# Exploring a minibinder against a DUF1643 domain-containing protein

The target is a DUF1643 domain-containing protein from Alphaproteobacteria.

Target sequence: MEKSATISECGRYRYLLLRHWDAYCYALPVCMLNPSTADDQNDDPTIRELIHFAKLWGYGGLHIVNLCAFRASHPADMQAASDPVGPENNRYLREALDYARFHDTPMLAAWGDGGAFNARETWMCSKAAHHSVDLACLGITKGDHPKHPMSRGKNRIPRDQQPIMWRKVRDASMGWVD

Starting minibinder: MKELIELLIKSEEELNELVKALAEKLGVEYSPEKFEVVDIFVYPIKKNKARVFVYLKSKEDGKKVTVFGSVKIKQ

Modelled complex:
Amino acid sequence: MEKSATISECGRYRYLLLRHWDAYCYALPVCMLNPSTADDQNDDPTIRELIHFAKLWGYGGLHIVNLCAFRASHPADMQAASDPVGPENNRYLREALDYARFHDTPMLAAWGDGGAFNARETWMCSKAAHHSVDLACLGITKGDHPKHPMSRGKNRIPRDQQPIMWRKVRDASMGWVD
Amino acid sequence: MKELIELLIKSEEELNELVKALAEKLGVEYSPEKFEVVDIFVYPIKKNKARVFVYLKSKEDGKKVTVFGSVKIKQ
């Protein structure tokens, strides 16, 4: 399995995490809330769960970006940072959408209820529509947000979960006229 | 970004060598006879390092492949 990450020079931001196990299949593009402990060599439980679903759905890898690139184990620490998003993050988010468009694949949205922070969910949904990329998810929370892969309790995700279309480009484009 | 691309790729030969190296790392057999380069994205990581994505399309069947990696930037 090929593994890499793009971490800022200061070490506080992870803009991109790549995993690839089948060179002839494109990766599943995924947008999370913010990075935690995974790096170029090490997978955390969230990344292992995403590998499971990507393999189940026939993808050859993972192309992971985040609404906010600040590395923190707890969302509260990310929210307290002076720049939670990161100076280069929007470029990597747009590239991930270009990747999804090029391969005609939806992007998996998996940032949880925390995606409302700093209007990042709204921003990302708007950019996905602009790039003609559908957003899929693992399930929808009570608050109408895409479930985090490690959701528990009532939000637990079955091991055989198929992707759910959450935001379709057609539905988004029907919301404007001119 | 254009300036960084120009530093990395000064000729068609250098482009093909870069794409071939990225493809080989991923187990993809690249040649300019087999693939069209559709687009290239280059992002600085450090002063002397960049992340590169190359979007390819098969000339035979239109299959789309993306190759990627990190490359060193020589002054």

Every structure and binding outcome here is a model's prediction, not a measurement.

## Ile45→Leu + Phe53→Tyr + Tyr55→Arg

Ile45, on the binder's first strand, grazes target Thr6 and Ile7. On its second strand, Phe53 rests against target Leu16, His63 and Glu95, while Tyr55 lies against Asp98, Tyr99 and Phe102 and hydrogen-bonds to Glu95 and the Tyr99 backbone. When these substitutions are applied, predicted binding weakens sharply.

The variant has no reliable bound structure. Losing the well-connected Tyr55 ring is a plausible cause, though the substitutions cannot be separated.

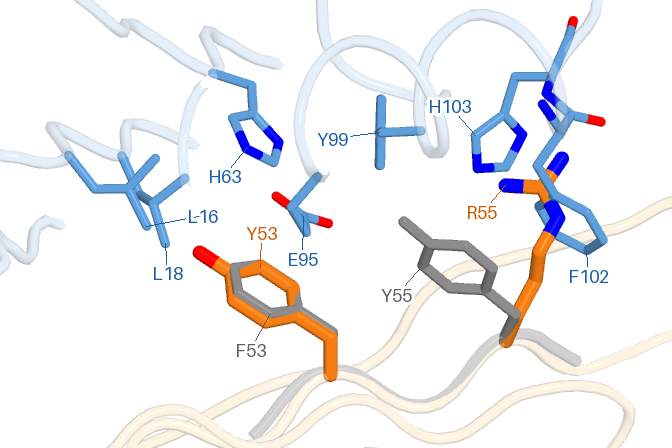
Phe53→Tyr and Tyr55→Arg overlaid on the earlier pose near target Leu16, Glu95 and Tyr99, with old side chains gray, new ones orange and target residues blue. Here and below, any dashes link polar atoms that lie close in one sampled model; the text follows the consensus of the predictions, so the two can differ.

## Tyr43→Leu

Binder Tyr43, on the first strand, sits against target Arg91, Tyr92 and Glu95. The Tyr43→Leu form is predicted to grip the target far more tightly, and becomes the best design so far.

Leucine keeps the same partners, and contacts appear between binder Pro44 and target Glu88, binder Lys46 and target Glu9, and binder Arg51 and target Tyr92. The smaller hydrophobic side chain probably lets its neighbors settle closer.

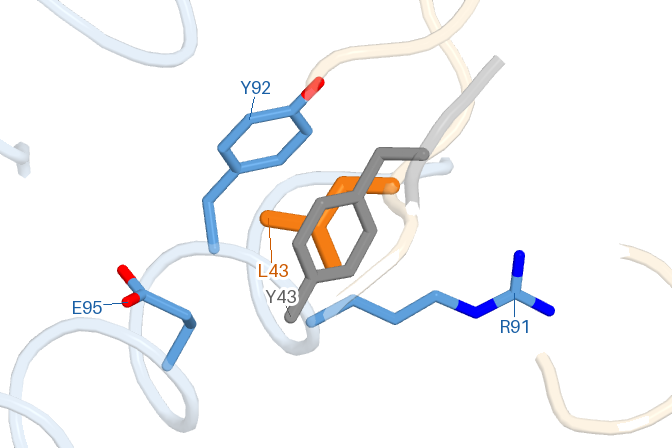
Tyr43→Leu beside target Arg91, Tyr92 and Glu95.

## Thr66→Met

On the binder's third strand, Thr66 touches target Tyr99 and hydrogen-bonds to His103. The computed verdict on methionine here: binding is much worse.

No convincing complex emerges. Methionine lacks threonine's hydroxyl and may be too long for the space.

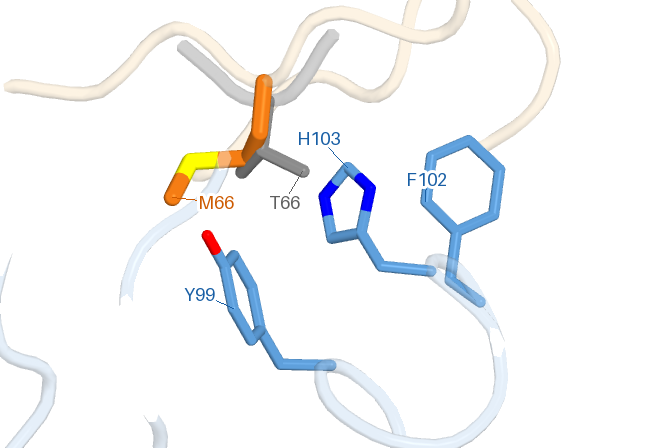
Thr66→Met near target Tyr99, Phe102 and His103.

## Leu43→Val + Lys47→Asn + Val65→Asn

Binder Leu43 contacts target Arg91, Tyr92 and Glu95. Loop residue Lys47 brushes target Glu9, and third-strand Val65 skims target Ala23, Phe102 and His103. Due to these substitutions, the modelled interaction is severely undermined.

Val43 misses Glu95, Asn47 has no steady partner, and Asn65 remains peripheral. Binder Val28 gains target Ala23, but Phe41 loses target Asp98, and Pro44 loses target Glu88 and Tyr92. Valine may be too short to seat this strand, although it is not tested alone.

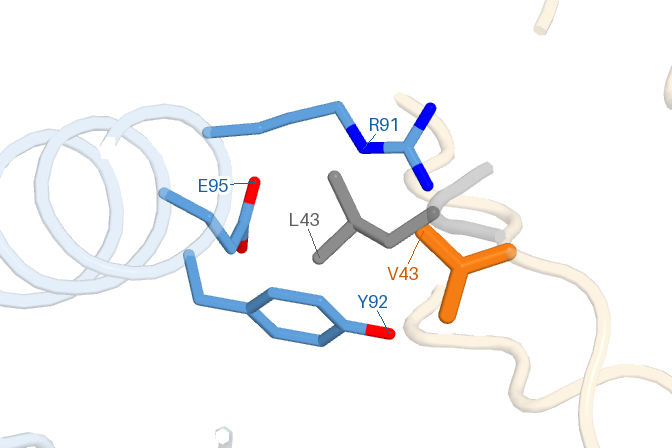
Leu43→Val beside target Arg91, Tyr92 and Glu95.

## Arg51→Gln

Arg51, on the binder's second strand, hydrogen-bonds to target Thr6 and leans on Leu16 and Tyr92. When Arg51→Gln is applied, binding is expected to stay about the same, and the substitution is set aside.

Glutamine still meets Leu16 and Tyr92, though the hydrogen bond disappears and binder Phe53 loses target Leu18. The positive charge appears dispensable.

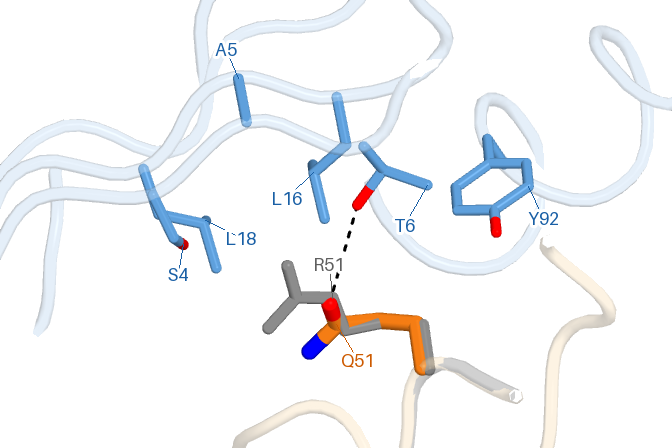
Arg51→Gln near target Thr6, Leu16 and Tyr92.

## Arg51→Trp + Phe53→Leu + Phe68→Met

Binder Arg51 reaches target Thr6, Leu16 and Tyr92; Phe53 covers target Leu16, Leu18, His63 and Glu95; and third-strand Phe68 meets target Leu18 and His20. This form is predicted to hold the target far less tightly.

Trp51 shifts to target Ser4 and Leu18, while Leu53 and Met68 make only glancing contact. Binder Leu43, Pro44 and Tyr55 also lose interactions. Removing the flat rings may leave gaps, and bulky tryptophan may displace the sheet.

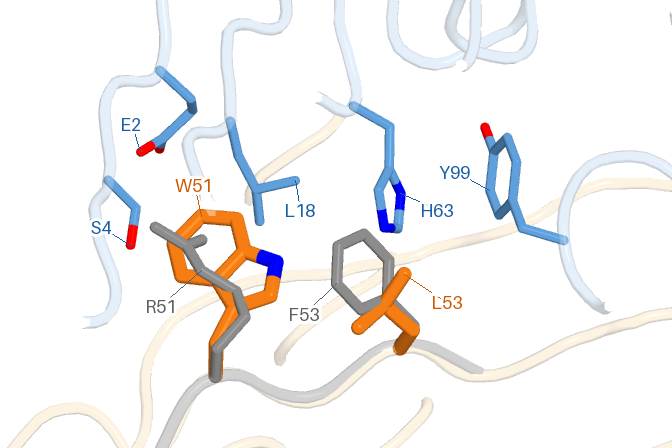
Arg51→Trp and Phe53→Leu near target Ser4, Leu18 and His63, with the old binder overlaid on the new pose.

## Phe53→Asn + Tyr55→His + Leu56→Tyr

On the binder's second strand, Phe53 bridges the target's sheet and helix, Tyr55 follows that helix from Glu95 to Phe102, and Leu56 grazes target Phe102. The predicted verdict: much weaker binding.

Asn53 hydrogen-bonds to target Glu95 but abandons Leu16, Leu18 and His63. His55 keeps target Tyr99 and Phe102 without tyrosine's hydrogen bonds, and Tyr56 stays marginal. The smaller polar residues probably cannot replace the packing of the original rings.

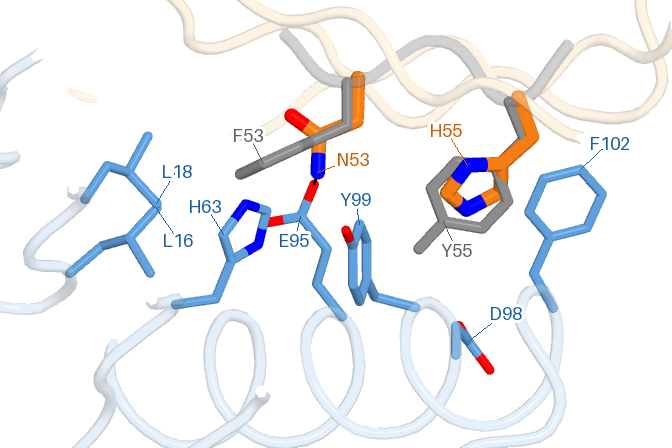
Phe53→Asn and Tyr55→His among target Leu16, Leu18, Glu95, Tyr99 and Phe102.

## Arg51→Gln + Phe68→Tyr + Ser70→Lys

Binder Arg51 contacts target Thr6, Leu16 and Tyr92. On the third strand, Phe68 touches target Leu18 and His20, while Ser70 has no lasting partner. Due to these substitutions, the predicted interaction is reinforced, and all three join Leu43 in the best design so far.

Gln51 preserves arginine's contacts. Tyr68 keeps Leu18 and hydrogen-bonds to His20, while Lys70 reaches target Thr6 and hydrogen-bonds to the Ala5 backbone. Since Arg51→Gln alone changes little, the gain likely comes from tyrosine's hydroxyl, lysine's reach, or both.

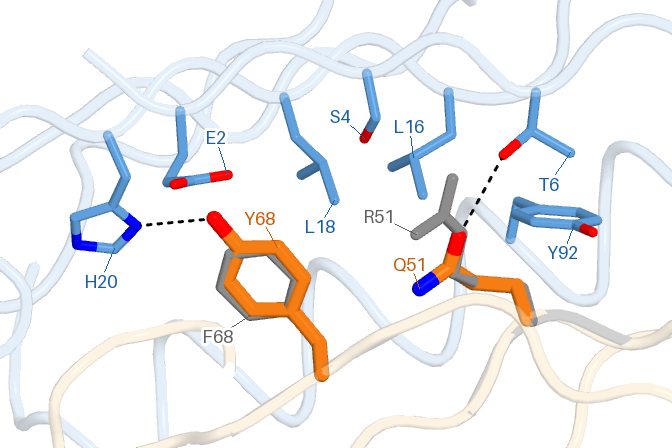
Arg51→Gln and Phe68→Tyr near target Thr6, Leu16, Leu18 and His20.

## Lys10→Ser

Lys10 lies in a binder loop with no steady target contact. When it becomes serine, predicted binding is essentially unchanged, so lysine stays.

Serine finds no partner either, which probably explains the indifference.

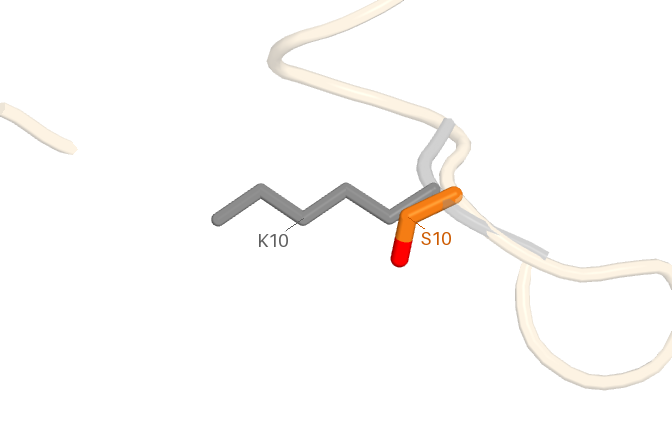
Lys10→Ser, with no target residue close enough to show.

## Gly27→Met + Ile45→His + Lys64→Ile

Binder loop residue Gly27 brushes target Tyr24, and Ile45 rests on target Thr6. Third-strand Lys64 lies against target Phe102, hydrogen-bonds to its backbone and forms a salt bridge with Asp104. This form has a far weaker predicted grip.

It cannot be placed reliably on the target. Isoleucine cannot reproduce lysine's polar bonds, but crowding from either other substitution could also contribute.

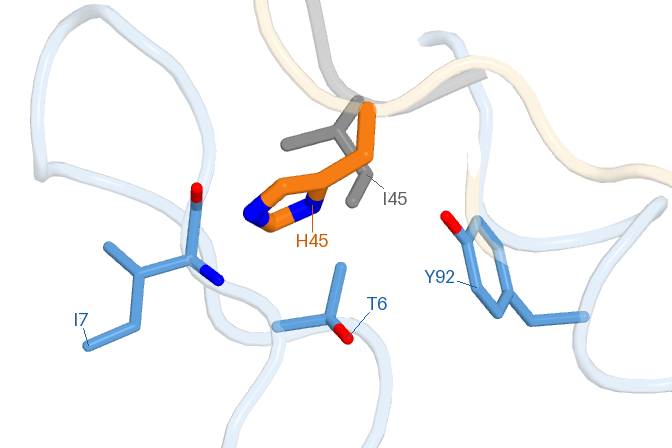
Ile45→His overlaid on the earlier pose near target Thr6, Ile7 and Tyr92.

## Ile9→Val + Asp39→Lys + Ser58→Arg

These binder residues sit in a loop, the first strand and the second strand respectively, and none consistently touches the target. The computed verdict: binding holds steady, and the variant is not kept.

Lys39 forms a salt bridge with target Asp98, Arg58 grazes target Tyr24, and Val9 remains unengaged. The new charge pair may only repay the cost of shedding water.

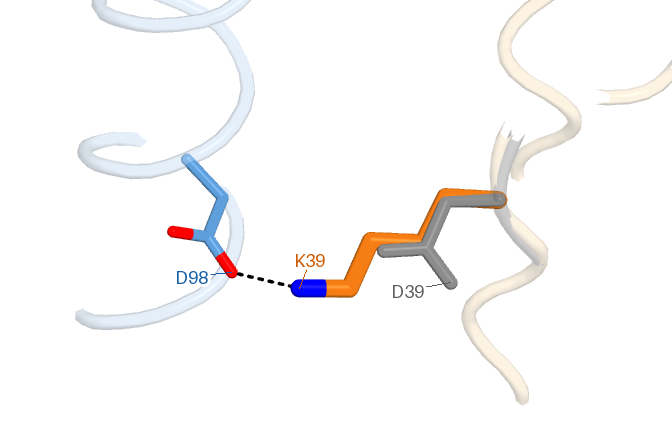
Asp39→Lys beside target Asp98.

## Lys70→Leu

Binder Lys70 touches target Thr6 and hydrogen-bonds to the Ala5 backbone. Due to Lys70→Leu, the modelled interaction is weakened.

Leucine makes no lasting contact, binder Pro44 loses target Glu88, and Gln51 loses target Tyr92. This single substitution suggests that lysine's length and amino group help secure the target's strand.

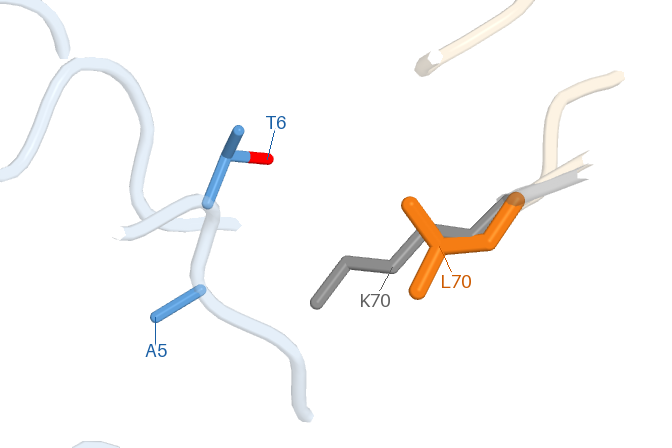
Lys70→Leu near target Ala5 and Thr6.

## Leu43→Asp

Binder Leu43 nestles among target Arg91, Tyr92 and Glu95. When aspartate replaces it, binding is expected to weaken greatly.

Asp43 keeps Tyr92 and forms a salt bridge with Arg91, but leaves Glu95. Binder Pro44, Lys46 and Gln51 also lose interactions. Partly burying a negative charge near target Glu95 probably costs more than the bridge returns.

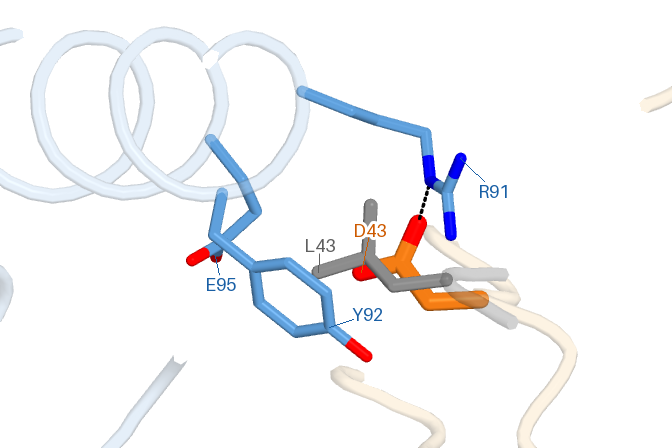
Leu43→Asp beside target Arg91, Tyr92 and Glu95.

## Asn48→Asp

Asn48 occupies a binder loop without a regular target partner. The Asn48→Asp form is predicted to grip about as tightly, and is not carried forward.

Aspartate is equally unengaged, so its charge probably stays in water.

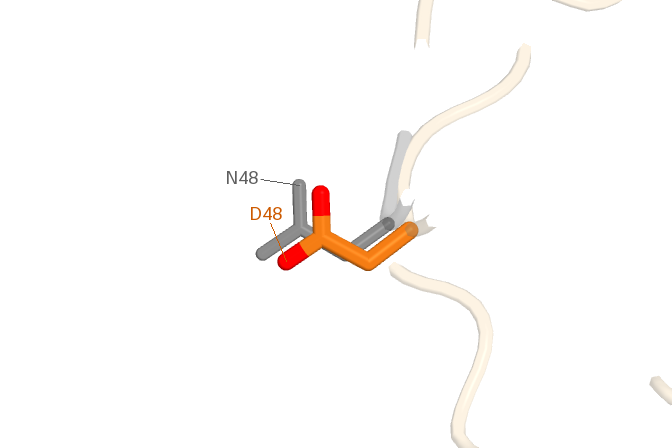
Asn48→Asp, with no target residue near enough to draw.

## Ser58→Arg

Binder Ser58, which has no steady target contact, now changes alone. The predicted verdict: similar binding, so serine remains.

Arginine skims target Tyr24, and binder Lys63 settles against the same residue. These peripheral contacts seem to add little.

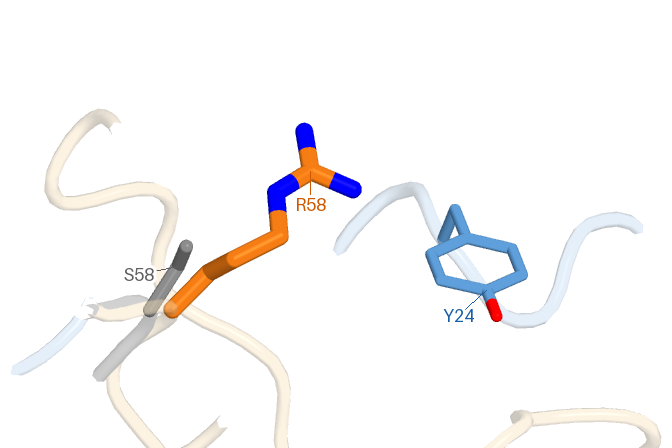
Ser58→Arg near target Tyr24.

## Phe41→Ala

Phe41, on the binder's first strand, lies against target Glu95 and Asp98. With Phe41→Ala, the computed interaction is largely undisturbed, and the best design so far stands.

Alanine only brushes Glu95, and binder Pro44, Gln51 and Tyr55 lose interactions too. The contacts do not explain why this is tolerated.

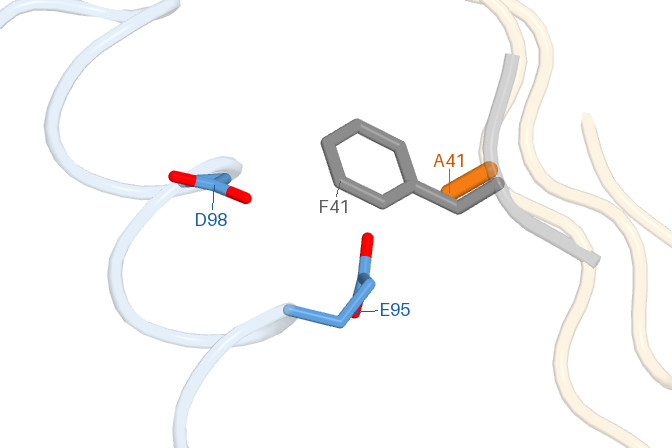
Phe41→Ala beside target Glu95 and Asp98.

## Lys46→Arg + Gln51→Leu + Thr66→Ser

The binder's first-strand Lys46 touches target Glu9. Gln51 hydrogen-bonds to target Thr6 and meets Leu16 and Tyr92, while Thr66 engages target Tyr99 and His103. When all three change, predicted binding falls steeply.

Ser66 preserves threonine's contacts, but Arg46 and Leu51 scarcely reach their partners, and binder Tyr68 loses its hydrogen bond to target His20. Losing the polar tip at position 51 may be responsible, though no variant isolates it.

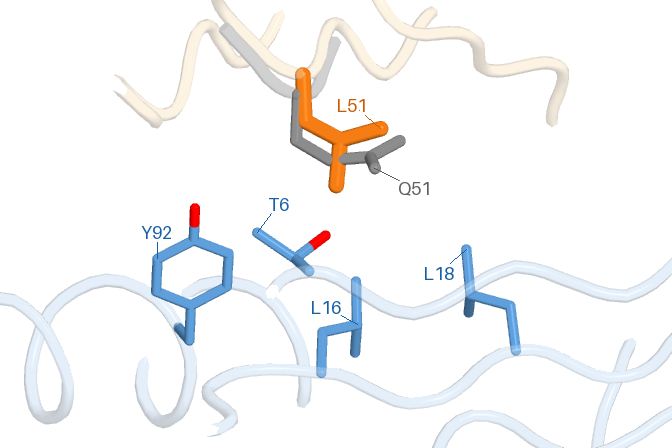
Gln51→Leu near target Thr6, Leu16 and Tyr92.

## Val38→Ala

Val38, on the binder's first strand, touches target Phe102. The Val38→Ala form is expected to hold on about equally well, and valine is retained.

Alanine still reaches Phe102, suggesting that a small side chain suffices.

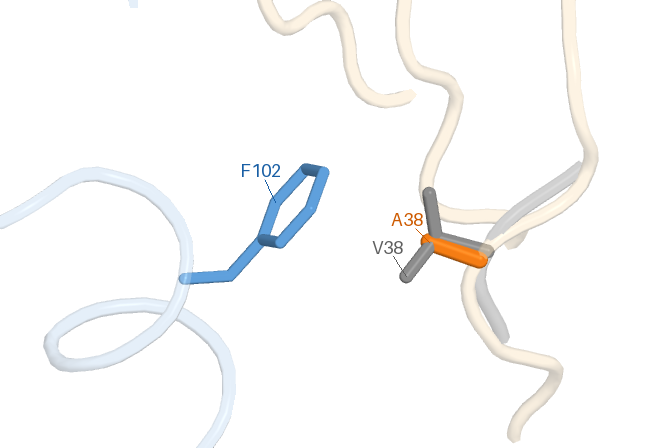
Val38→Ala beside target Phe102.

## What this target wants from a binder

The best design overall carries Tyr43→Leu + Arg51→Gln + Phe68→Tyr + Ser70→Lys. It has a confidently modelled interface and is predicted to bind far better than the starting design.

Final sequence: MKELIELLIKSEEELNELVKALAEKLGVEYSPEKFEVVDIFVLPIKKNKAQVFVYLKSKEDGKKVTVYGKVKIKQ

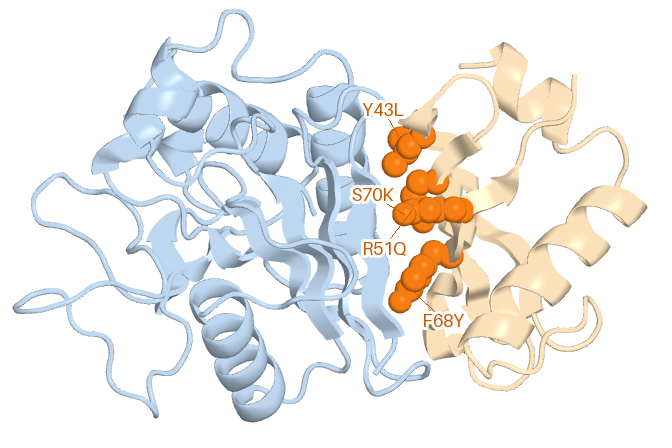
The final complex, with the target pale blue, the binder pale orange and side chains that differ from the start as orange spheres.

The predictions favor three binder strands spanning the target's sheet and its helix from Glu88 to His103. Single substitutions give the clearest preferences. Binder position 43 suits a medium-sized hydrophobic residue, leucine, despite the charged target residues around it. Position 66 suits a small hydroxyl-bearing side chain beside target Tyr99 and His103. Position 70 suits a long hydrogen-bond donor, lysine, that reaches the backbone of target Ala5.

Combined substitutions suggest, less directly, keeping aromatic rings at binder positions 53, 55 and 68, with the tyrosine hydroxyls of the last two serving target Glu95 and His20. They also favor a long polar residue, glutamine or arginine, at binder position 51, and lysine at 64 opposite target Asp104.

Binder positions 10 and 48 tolerate the substitutions tried, as do 38 and 41 despite touching the target, and an added salt bridge does not guarantee a predicted gain. The predictions argue against tyrosine or aspartate at 43, methionine at 66, leucine at 70, and combinations that strip away the central aromatic rings or put a hydrophobic residue at 51.